# Mutations in an antibody Fv modelled against ThiS

The target was the thiamine biosynthesis protein ThiS from Bifidobacteriaceae.

Target sequence: MQIVVNGEIVEAQDGLTVAQLIAQRYGSDAGLGIAVAIGDDVLSRAQWESAVICDGNQIEILSAVQGG

Starting antibody Fv: VH: QVQLVQSGGEVKKPGASVKVSCKASGYTFTSYGISWVRQAPGQGLEWMGWIIPKSGKTNYEQKFQGRVTMTTDTSTGTAYMELRSLTSDDTAVYYCARIQYYLGNMVLGGGMDVWGQGTTVTVSS VL: DIQLTQSPDSLAVSLGERATINCKSSQSLYDEYFDVYALAWYQQKPGQPPKLLIYWADKRESGVPDRFSGSGSGTDFTLTISSLQAEDVAVYYCQQSVGSPFTFGGGTKVDIK

Folding the sequences together gives this model.
Amino acid sequence: MQIVVNGEIVEAQDGLTVAQLIAQRYGSDAGLGIAVAIGDDVLSRAQWESAVICDGNQIEILSAVQGG
Amino acid sequence: QVQLVQSGGEVKKPGASVKVSCKASGYTFTSYGISWVRQAPGQGLEWMGWIIPKSGKTNYEQKFQGRVTMTTDTSTGTAYMELRSLTSDDTAVYYCARIQYYLGNMVLGGGMDVWGQGTTVTVSS
Amino acid sequence: DIQLTQSPDSLAVSLGERATINCKSSQSLYDEYFDVYALAWYQQKPGQPPKLLIYWADKRESGVPDRFSGSGSGTDFTLTISSLQAEDVAVYYCQQSVGSPFTFGGGTKVDIK
Repeated sequence: MQIVVNGEIVEAQDGLTVAQLIAQRYGSDAGLGIAVAIGDDVLSRAQWESAVICDGNQIEILSAVQGG
Repeated sequence: QVQLVQSGGEVKKPGASVKVSCKASGYTFTSYGISWVRQAPGQGLEWMGWIIPKSGKTNYEQKFQGRVTMTTDTSTGTAYMELRSLTSDDTAVYYCARIQYYLGNMVLGGGMDVWGQGTTVTVSS
Repeated sequence: DIQLTQSPDSLAVSLGERATINCKSSQSLYDEYFDVYALAWYQQKPGQPPKLLIYWADKRESGVPDRFSGSGSGTDFTLTISSLQAEDVAVYYCQQSVGSPFTFGGGTKVDIK
């Protein structure tokens, strides 16, 4: 299926969850300070494992970056 | 270097208004929020509200709702806080501070990491 | 509103000894979207603005000495100065950003004994 992640078109396997997408992109420990939205809906961390990504979904991966 | 520089101290009479400026430099102004915090003499810190420069969206603490207006000028990278109907209880040092946000809402992921030097406002008859 | 209660109000510690400051919130400071505890610690010296020390309960801000550490979860949080230095004499504030309005603790004054 085709999805959009932070404005970039990405090929993804059918049945991919948000938890799997984040693990593929950032590794198993990369979730701290990251939030995910599908369209206008921001997901709680508890929703990541059950949120199945569908063809054409617009996904925003948000980083709460603390910087000097 | 990231920096917030505030306007100078002011002496006001009860019933007047004050407008404090906060000039940002060294970073992309529209990528962060601006929070305003005050501190009365010998007292702790009191959050007043925030503004998102990119959208103009604001969130005010309830006790200031109707008396405070927060604005920005993105062309100069400057934030403003105006407090109206001043009383002696408004005598304080007023700080601007940079803050992280997402999706047009203020979610504090990392605290207020850069602060202005403070602006002393004295309200006396 | 989320209340933050700091203890103690003041603390005197010998140079080189450990200082411990507690912050207790009236409700959990867990941010379910970012999976962090949205609690920060600030240091304020007389005549100066506050300075961020710790964010997300346990992350040290860039340029902050490693003698400063934060810990805790849920409603109970701690700032520790492992070996107090003369320049650490200040007032310390905790602050939450899980809910609006943002709120600060009442502050803890740290002095040299």

Every structure and outcome below was computed by structure prediction, and no binding was measured.

## Aspartate at H:110

The first candidate carried aspartate in place of H:Gly110, in CDR-H3, and predicted binding was essentially unchanged. Neither it nor the starting design could be placed reliably on the target, so the added charge had no identifiable partner. The starting design remained the incumbent, the best design so far. (H: and L: mark the binder's heavy and light chains, each numbered sequentially; target residues have no prefix.)

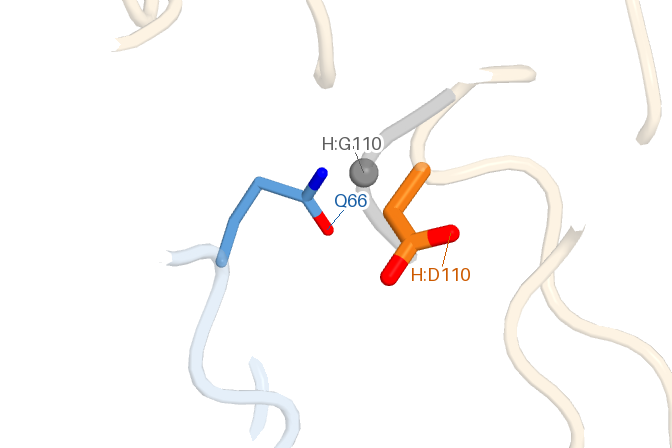
Aspartate in place of H:Gly110 is shown with target Gln66, with the old side chain gray, the new one orange and the target's residues blue. Only one of the repeated predictions is pictured each time, with dashes for its possible hydrogen bonds; the text goes by what most predictions agree on, which may be fewer bonds.

## Isoleucine at L:36

Isoleucine in place of L:Val36, in CDR-L1, also left predicted binding about level. The mutation lengthened a branched hydrophobic side chain by one carbon, but the binder's position stayed uncertain and valine was retained.

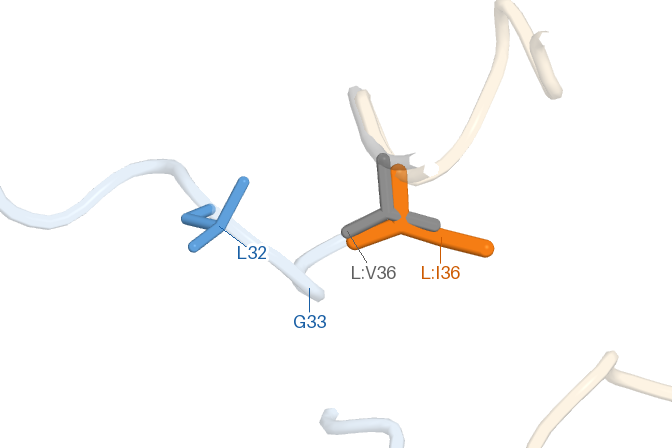
Isoleucine in place of L:Val36 is shown with target Leu32 and Gly33.

## Alanine at L:30 and arginine at L:33

Alanine in place of L:Tyr30, together with arginine in place of L:Tyr33, produced a predicted loss. CDR-L1 gave up two aromatic rings and acquired a positive charge. Without a dependable model of the complex, neither mutation could be singled out, and both were discarded.

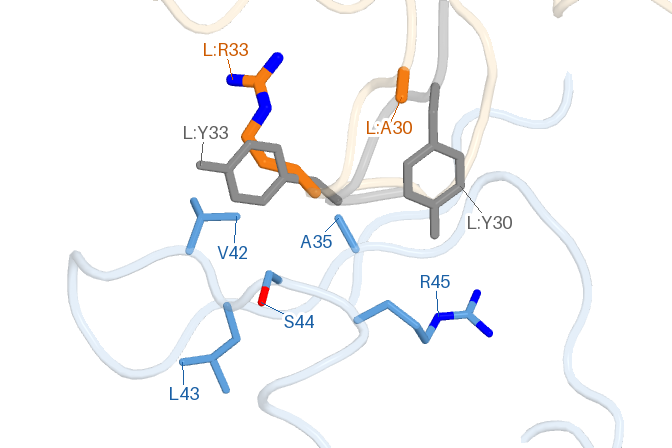
Alanine in place of L:Tyr30 and arginine in place of L:Tyr33 are shown with target Ala35 and Val42 to Arg45.

## Tryptophan at L:32 and asparagine at L:36

With tryptophan in place of L:Glu32 and asparagine in place of L:Val36, predicted binding was reduced. In CDR-L1, an acid became a bulky aromatic and a hydrophobic residue became polar. No trustworthy contacts were available to explain the result, and the incumbent stood.

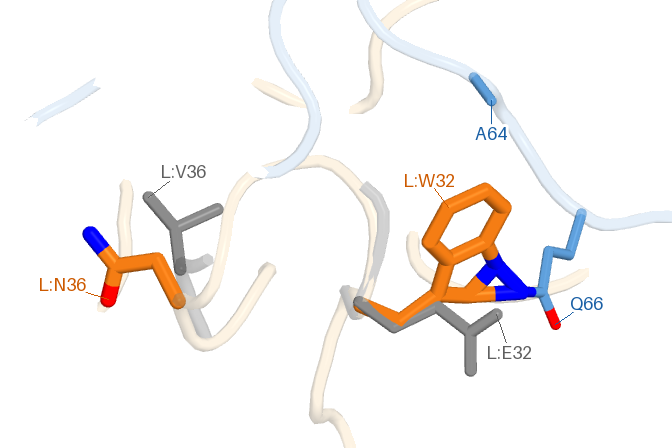
Tryptophan in place of L:Glu32 and asparagine in place of L:Val36 are shown with target Ala64 and Gln66, the old binder overlaid on the new pose.

## Tryptophan at L:34 and proline at L:55

The next candidate had tryptophan in place of L:Phe34, in CDR-L1, and proline in place of the framework residue L:Tyr55; the result was a predicted loss. The larger ring may have fitted poorly, or proline may have strained the framework, but the placement was too uncertain to tell. Neither was kept.

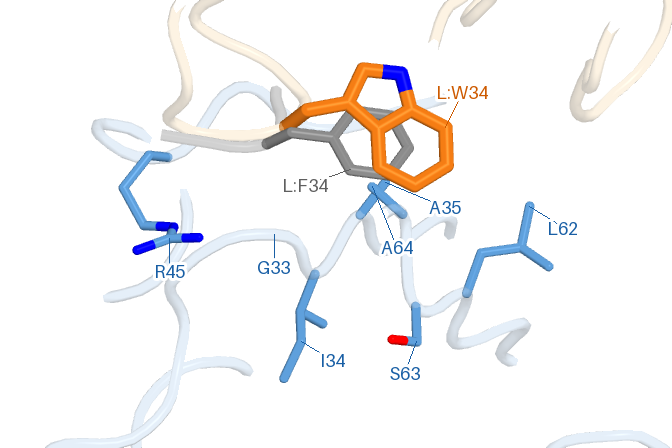
Tryptophan in place of L:Phe34 is shown with target Gly33 to Ala35, Arg45 and Leu62 to Ala64.

## Tyrosine at H:113 and L:34

Tyrosine in place of both H:Asp113, in CDR-H3, and L:Phe34 left predicted binding little changed. Contacts could now be read, however. L:Tyr34 lay against target Gly33, Ile34, Ala35 and Ala64 and formed a backbone-to-backbone hydrogen bond with Gly33, while H:Tyr113 only grazed Gln66. This suggested a nonpolar surface within reach of CDR-L1, although the candidate did not displace the incumbent.

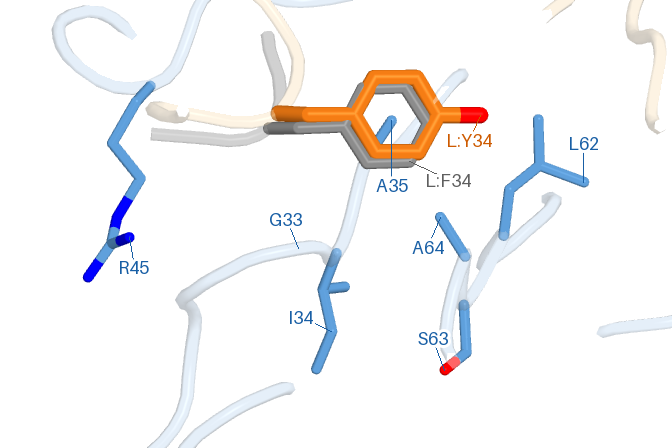
Tyrosine in place of L:Phe34 is shown with target Gly33 to Ala35, Arg45 and Leu62 to Ala64.

## Proline at H:100 and lysine at L:35

Predicted binding fell with proline in place of H:Gln100 and lysine in place of L:Asp35. The first mutation constrained the CDR-H3 backbone and the second reversed a charge in CDR-L1. Either could have been responsible, since no reliable arrangement on the target emerged, and both were dropped.

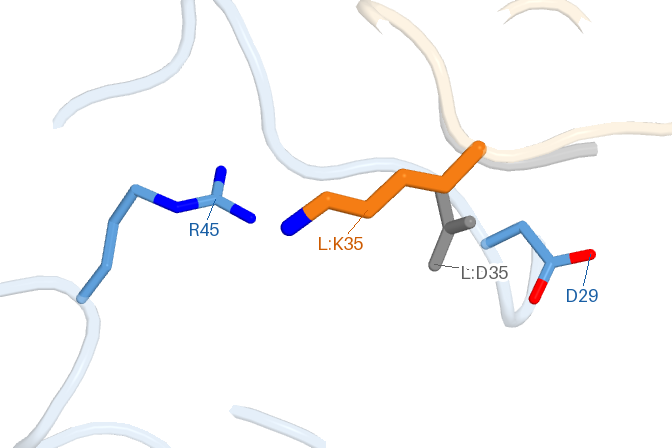
Lysine in place of L:Asp35 is shown with target Asp29 and Arg45, the old binder overlaid on the new pose.

## Methionine at L:33 and serine at L:61

Methionine in place of L:Tyr33 and serine in place of L:Glu61, in CDR-L2, gave a predicted loss, so the incumbent was retained. The binder's position was again unresolved. Both candidates lacking L:Tyr33 had fared worse, which hinted that its ring mattered, though each carried a second mutation.

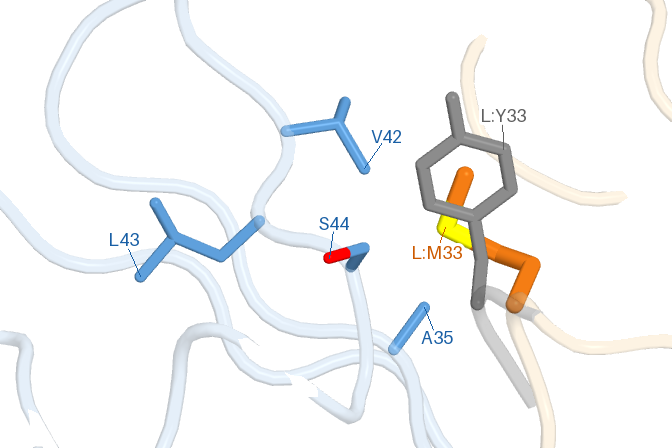
Methionine in place of L:Tyr33 is shown with target Ala35, Val42, Leu43 and Ser44.

## Methionine at L:34 and isoleucine at L:59

Methionine in place of L:Phe34, combined with isoleucine in place of L:Lys59, brought a large predicted gain. Where the incumbent had no settled position, L:Met34 now rested on target Gly33, Ala35 and Leu62, with a backbone-to-backbone hydrogen bond to Gly33 and another backbone hydrogen bond to Arg45. L:Ile59, in CDR-L2, made no consistent contact with the target.

A flexible hydrophobic side chain may have followed this largely nonpolar surface better than a rigid ring. Methionine was never tested alone, however, and an indirect contribution from L:Ile59 could not be excluded. Both mutations were carried forward in the new incumbent.

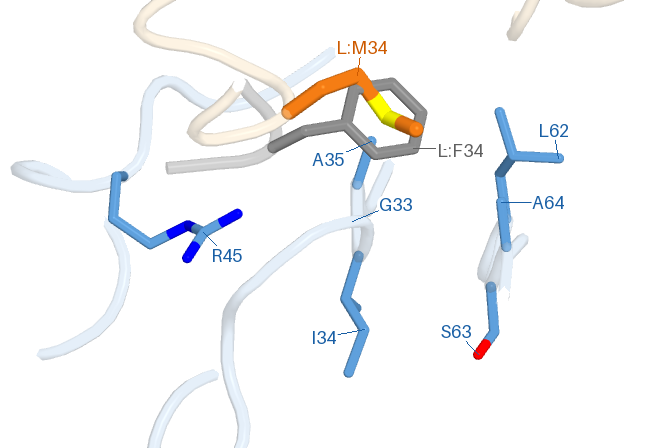
Methionine in place of L:Phe34 is shown with target Gly33 to Ala35, Arg45 and Leu62 to Ala64.

## Glutamate at L:58

Glutamate in place of L:Asp58 made no appreciable difference to predicted binding. This CDR-L2 position had no lasting contact with the target in either form, so a longer side chain of the same charge presumably had little to offer. Aspartate stayed.

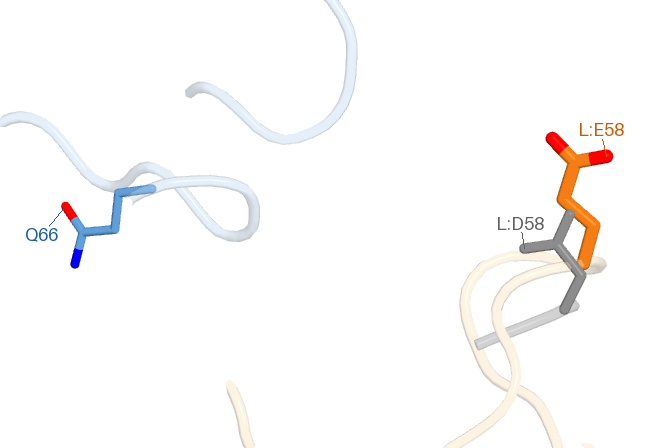
Glutamate in place of L:Asp58 is shown with target Gln66.

## Isoleucine at H:103 and alanine at H:104

With isoleucine in place of H:Leu103 and alanine in place of H:Gly104, predicted binding was improved. Leucine had covered target Ala35, Val36, Ala37, Val42, Glu60 and Leu62, a mostly hydrophobic patch formed largely by strands. Isoleucine occupied the same patch, touching Ile61 instead of Leu62.

H:Ala104 made a backbone hydrogen bond to Glu60, whereas glycine had no persistent contact. Alanine permits fewer backbone conformations and may have steadied CDR-H3, although this candidate could not separate the two mutations. It became the incumbent.

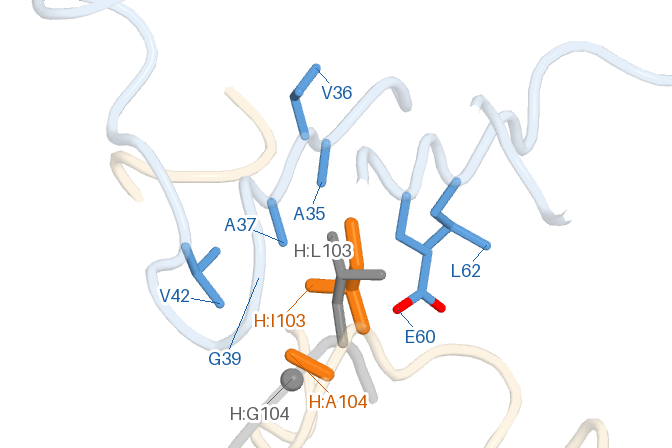
Isoleucine in place of H:Leu103 and alanine in place of H:Gly104 are shown with target Ala35 to Ala37, Gly39, Val42, Glu60 and Leu62.

## Threonine at H:102 and aspartate at L:32

A predicted loss followed from threonine in place of H:Tyr102 and aspartate in place of L:Glu32. Both tyrosine and threonine merely brushed target Glu60 and Leu62. Aspartate preserved the backbone-to-backbone hydrogen bond with Arg45 but lost glutamate's packing against Ser44, and H:Ile103 no longer touched Ile61. The acid may have been too short, or the tyrosine may have supported its own loop. The pair was rejected.

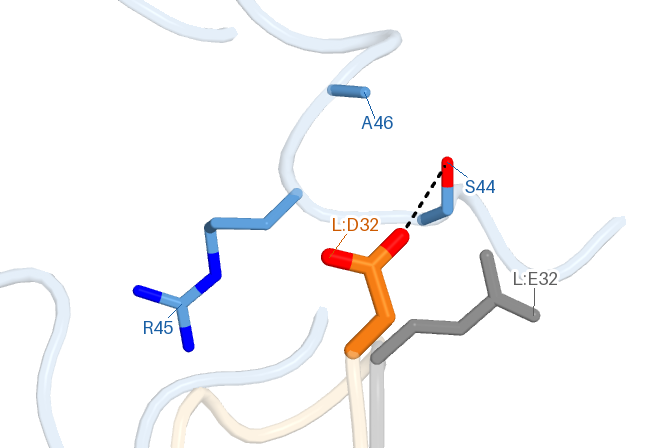
Aspartate in place of L:Glu32 is shown with target Ser44, Arg45 and Ala46.

## Leucine at H:103 and serine at L:32

Predicted binding was sharply reduced by leucine in place of H:Ile103 together with serine in place of L:Glu32. The binder shifted on the target. Leucine touched Leu62 instead of Ile61, and H:Ala104 lost its hydrogen bond to Glu60. Serine, like aspartate, kept the backbone bond with Arg45 but gave up Ser44; it also removed a negative charge near that arginine. The incumbent was kept.

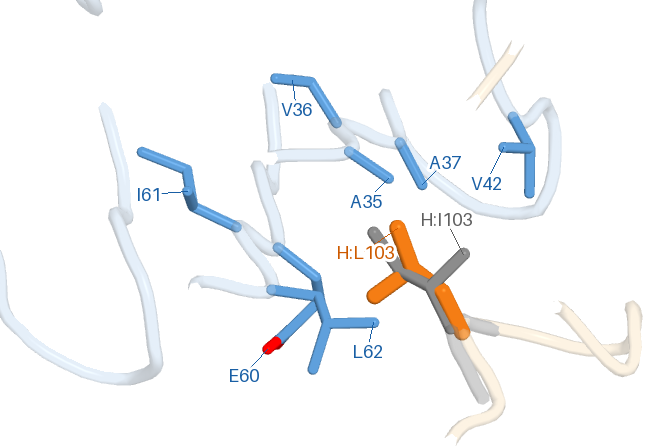
Leucine in place of H:Ile103 is shown with target Ala35 to Ala37, Val42 and Glu60 to Leu62.

## Glycine at H:103

Glycine in place of H:Ile103 caused a large predicted loss and was not adopted. Without the side chain that had spanned the patch around Ala35, Ala37 and Val42, the binder could no longer be positioned with confidence. As a single mutation, this pointed to H:103 as a hydrophobic anchor, though added loop flexibility may also have contributed.

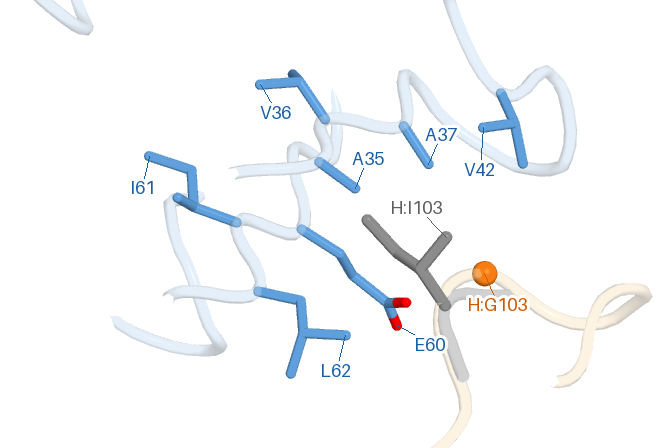
Glycine in place of H:Ile103 is shown with target Ala35 to Ala37, Val42 and Glu60 to Leu62.

## Threonine at H:101 and methionine at H:103

Threonine in place of H:Tyr101 and methionine in place of H:Ile103 greatly reduced predicted binding. Tyrosine had lain across target Leu62 and Ala64, whereas threonine reached only Leu62. Methionine kept all of isoleucine's partners and added Leu62, but the hydrogen bond from H:Ala104 to Glu60 disappeared. Broader contact at H:103 thus did not ensure a better candidate. Loss of the ring was a plausible but unproven cause, and both mutations were set aside.

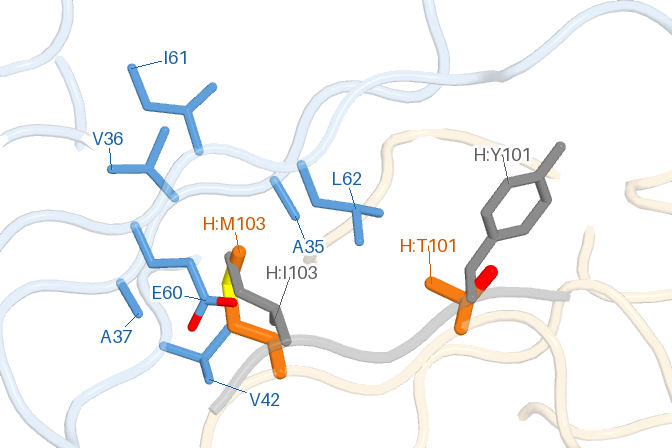
Threonine in place of H:Tyr101 and methionine in place of H:Ile103 are shown with target Ala35 to Ala37, Val42 and Glu60 to Leu62.

## Valine at H:101 and lysine at H:105

For valine in place of H:Tyr101 and lysine in place of H:Asn105, the predicted loss was large. Asparagine had only skimmed target Asp40, and although lysine might pair with an acid, no credible placement survived to show it. Two small, branched replacements for H:Tyr101 had now accompanied steep losses, consistent with a need for its ring, though neither was tested alone. The incumbent held.

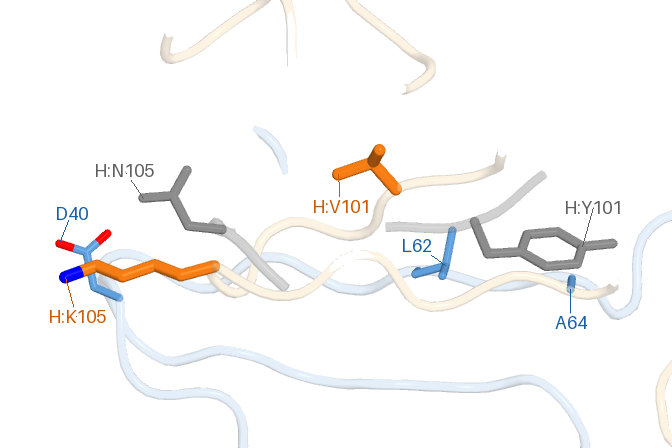
Valine in place of H:Tyr101 and lysine in place of H:Asn105 are shown with target Asp40, Leu62 and Ala64, the variant overlaid on the earlier design's pose.

## Leucine at H:103

On its own, leucine in place of H:Ile103 left predicted binding essentially unchanged, and isoleucine was retained. Leucine again exchanged Ile61 for Leu62, and H:Ala104 lost its bond to Glu60.

This result clarified two earlier candidates. The large loss with leucine and L:Ser32 could be traced to the serine, at least in that combination. The gain with isoleucine and H:Ala104 probably owed more to the alanine, though apparently not through its hydrogen bond, which was dispensable here.

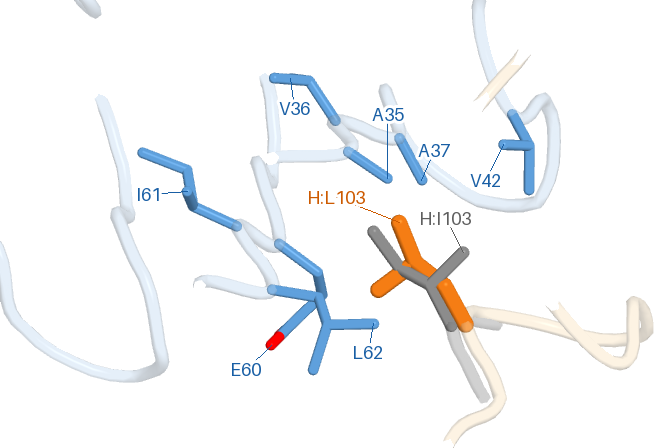
Leucine in place of H:Ile103 is shown with target Ala35 to Ala37, Val42 and Glu60 to Leu62.

## Asparagine at H:99

Asparagine in place of H:Ile99, at the base of CDR-H3, yielded a predicted gain and was carried forward. Neither residue maintained contact with the target, so the contacts did not explain the improvement. The polar side chain may have influenced the shape of the loop.

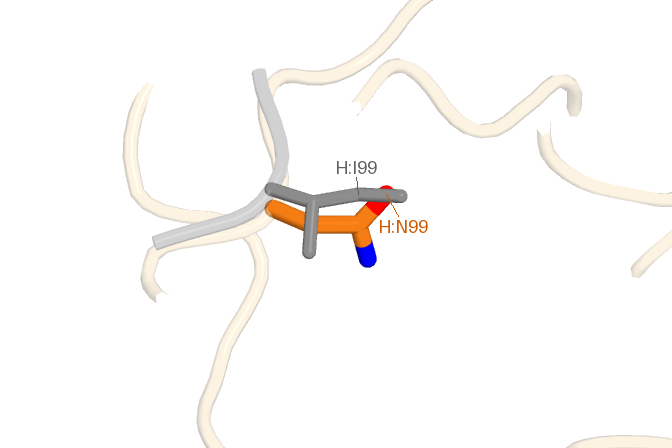
Asparagine in place of H:Ile99 is shown, with no target residue close enough to be drawn.

## The resulting design and the target's preferences

This last incumbent was the best design overall, with predicted binding far above that of the start and an interface modelled with moderate confidence. It carried H:Asn99, H:Ile103, H:Ala104, L:Met34 and L:Ile59.

Final antibody Fv: VH: QVQLVQSGGEVKKPGASVKVSCKASGYTFTSYGISWVRQAPGQGLEWMGWIIPKSGKTNYEQKFQGRVTMTTDTSTGTAYMELRSLTSDDTAVYYCARNQYYIANMVLGGGMDVWGQGTTVTVSS VL: DIQLTQSPDSLAVSLGERATINCKSSQSLYDEYMDVYALAWYQQKPGQPPKLLIYWADIRESGVPDRFSGSGSGTDFTLTISSLQAEDVAVYYCQQSVGSPFTFGGGTKVDIK

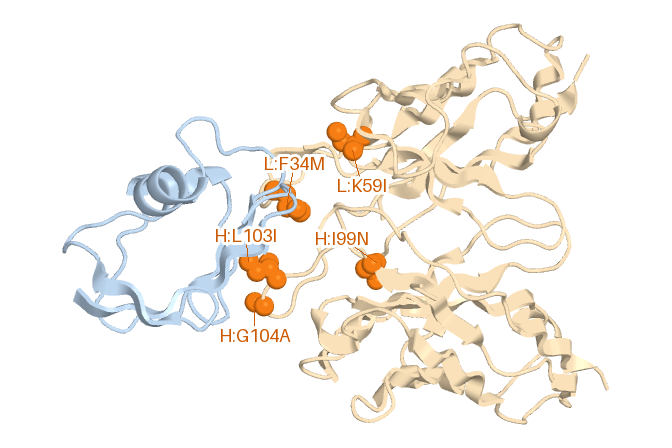
The whole final complex is shown with the target pale blue, the binder pale orange and the side chains that differ from the start as orange spheres.

In CDR-H3, the predictions favored a branched hydrophobic side chain, isoleucine or leucine, at H:103, which in the final model covered target Ala35 to Ala37, Val42, Glu60 and Leu62. Around it they supported tyrosine at H:101, over Leu62 and Ala64, and alanine at H:104, against Asp40 and hydrogen-bonded to Glu60. Asparagine was preferred to isoleucine at H:99, away from the target.

In CDR-L1, the favored design had a flexible hydrophobe, L:Met34, on Gly33 and Leu62, and an aromatic, L:Tyr33, along Val42, Leu43 and Ser44. Two acids attended Arg45: L:Glu32 bonded to its backbone while reaching Ser44, and L:Asp35 formed a salt bridge. H:Met106 on Val42 and L:Trp56 on Gly33 and Ala64 added nonpolar contacts but were never varied.

The predictions argued most directly against removing the H:103 side chain or shortening L:Glu32. With less certainty, because the evidence came from paired mutations, they also disfavored giving up the ring of H:Tyr101 or L:Tyr33 and reversing the charge at L:35.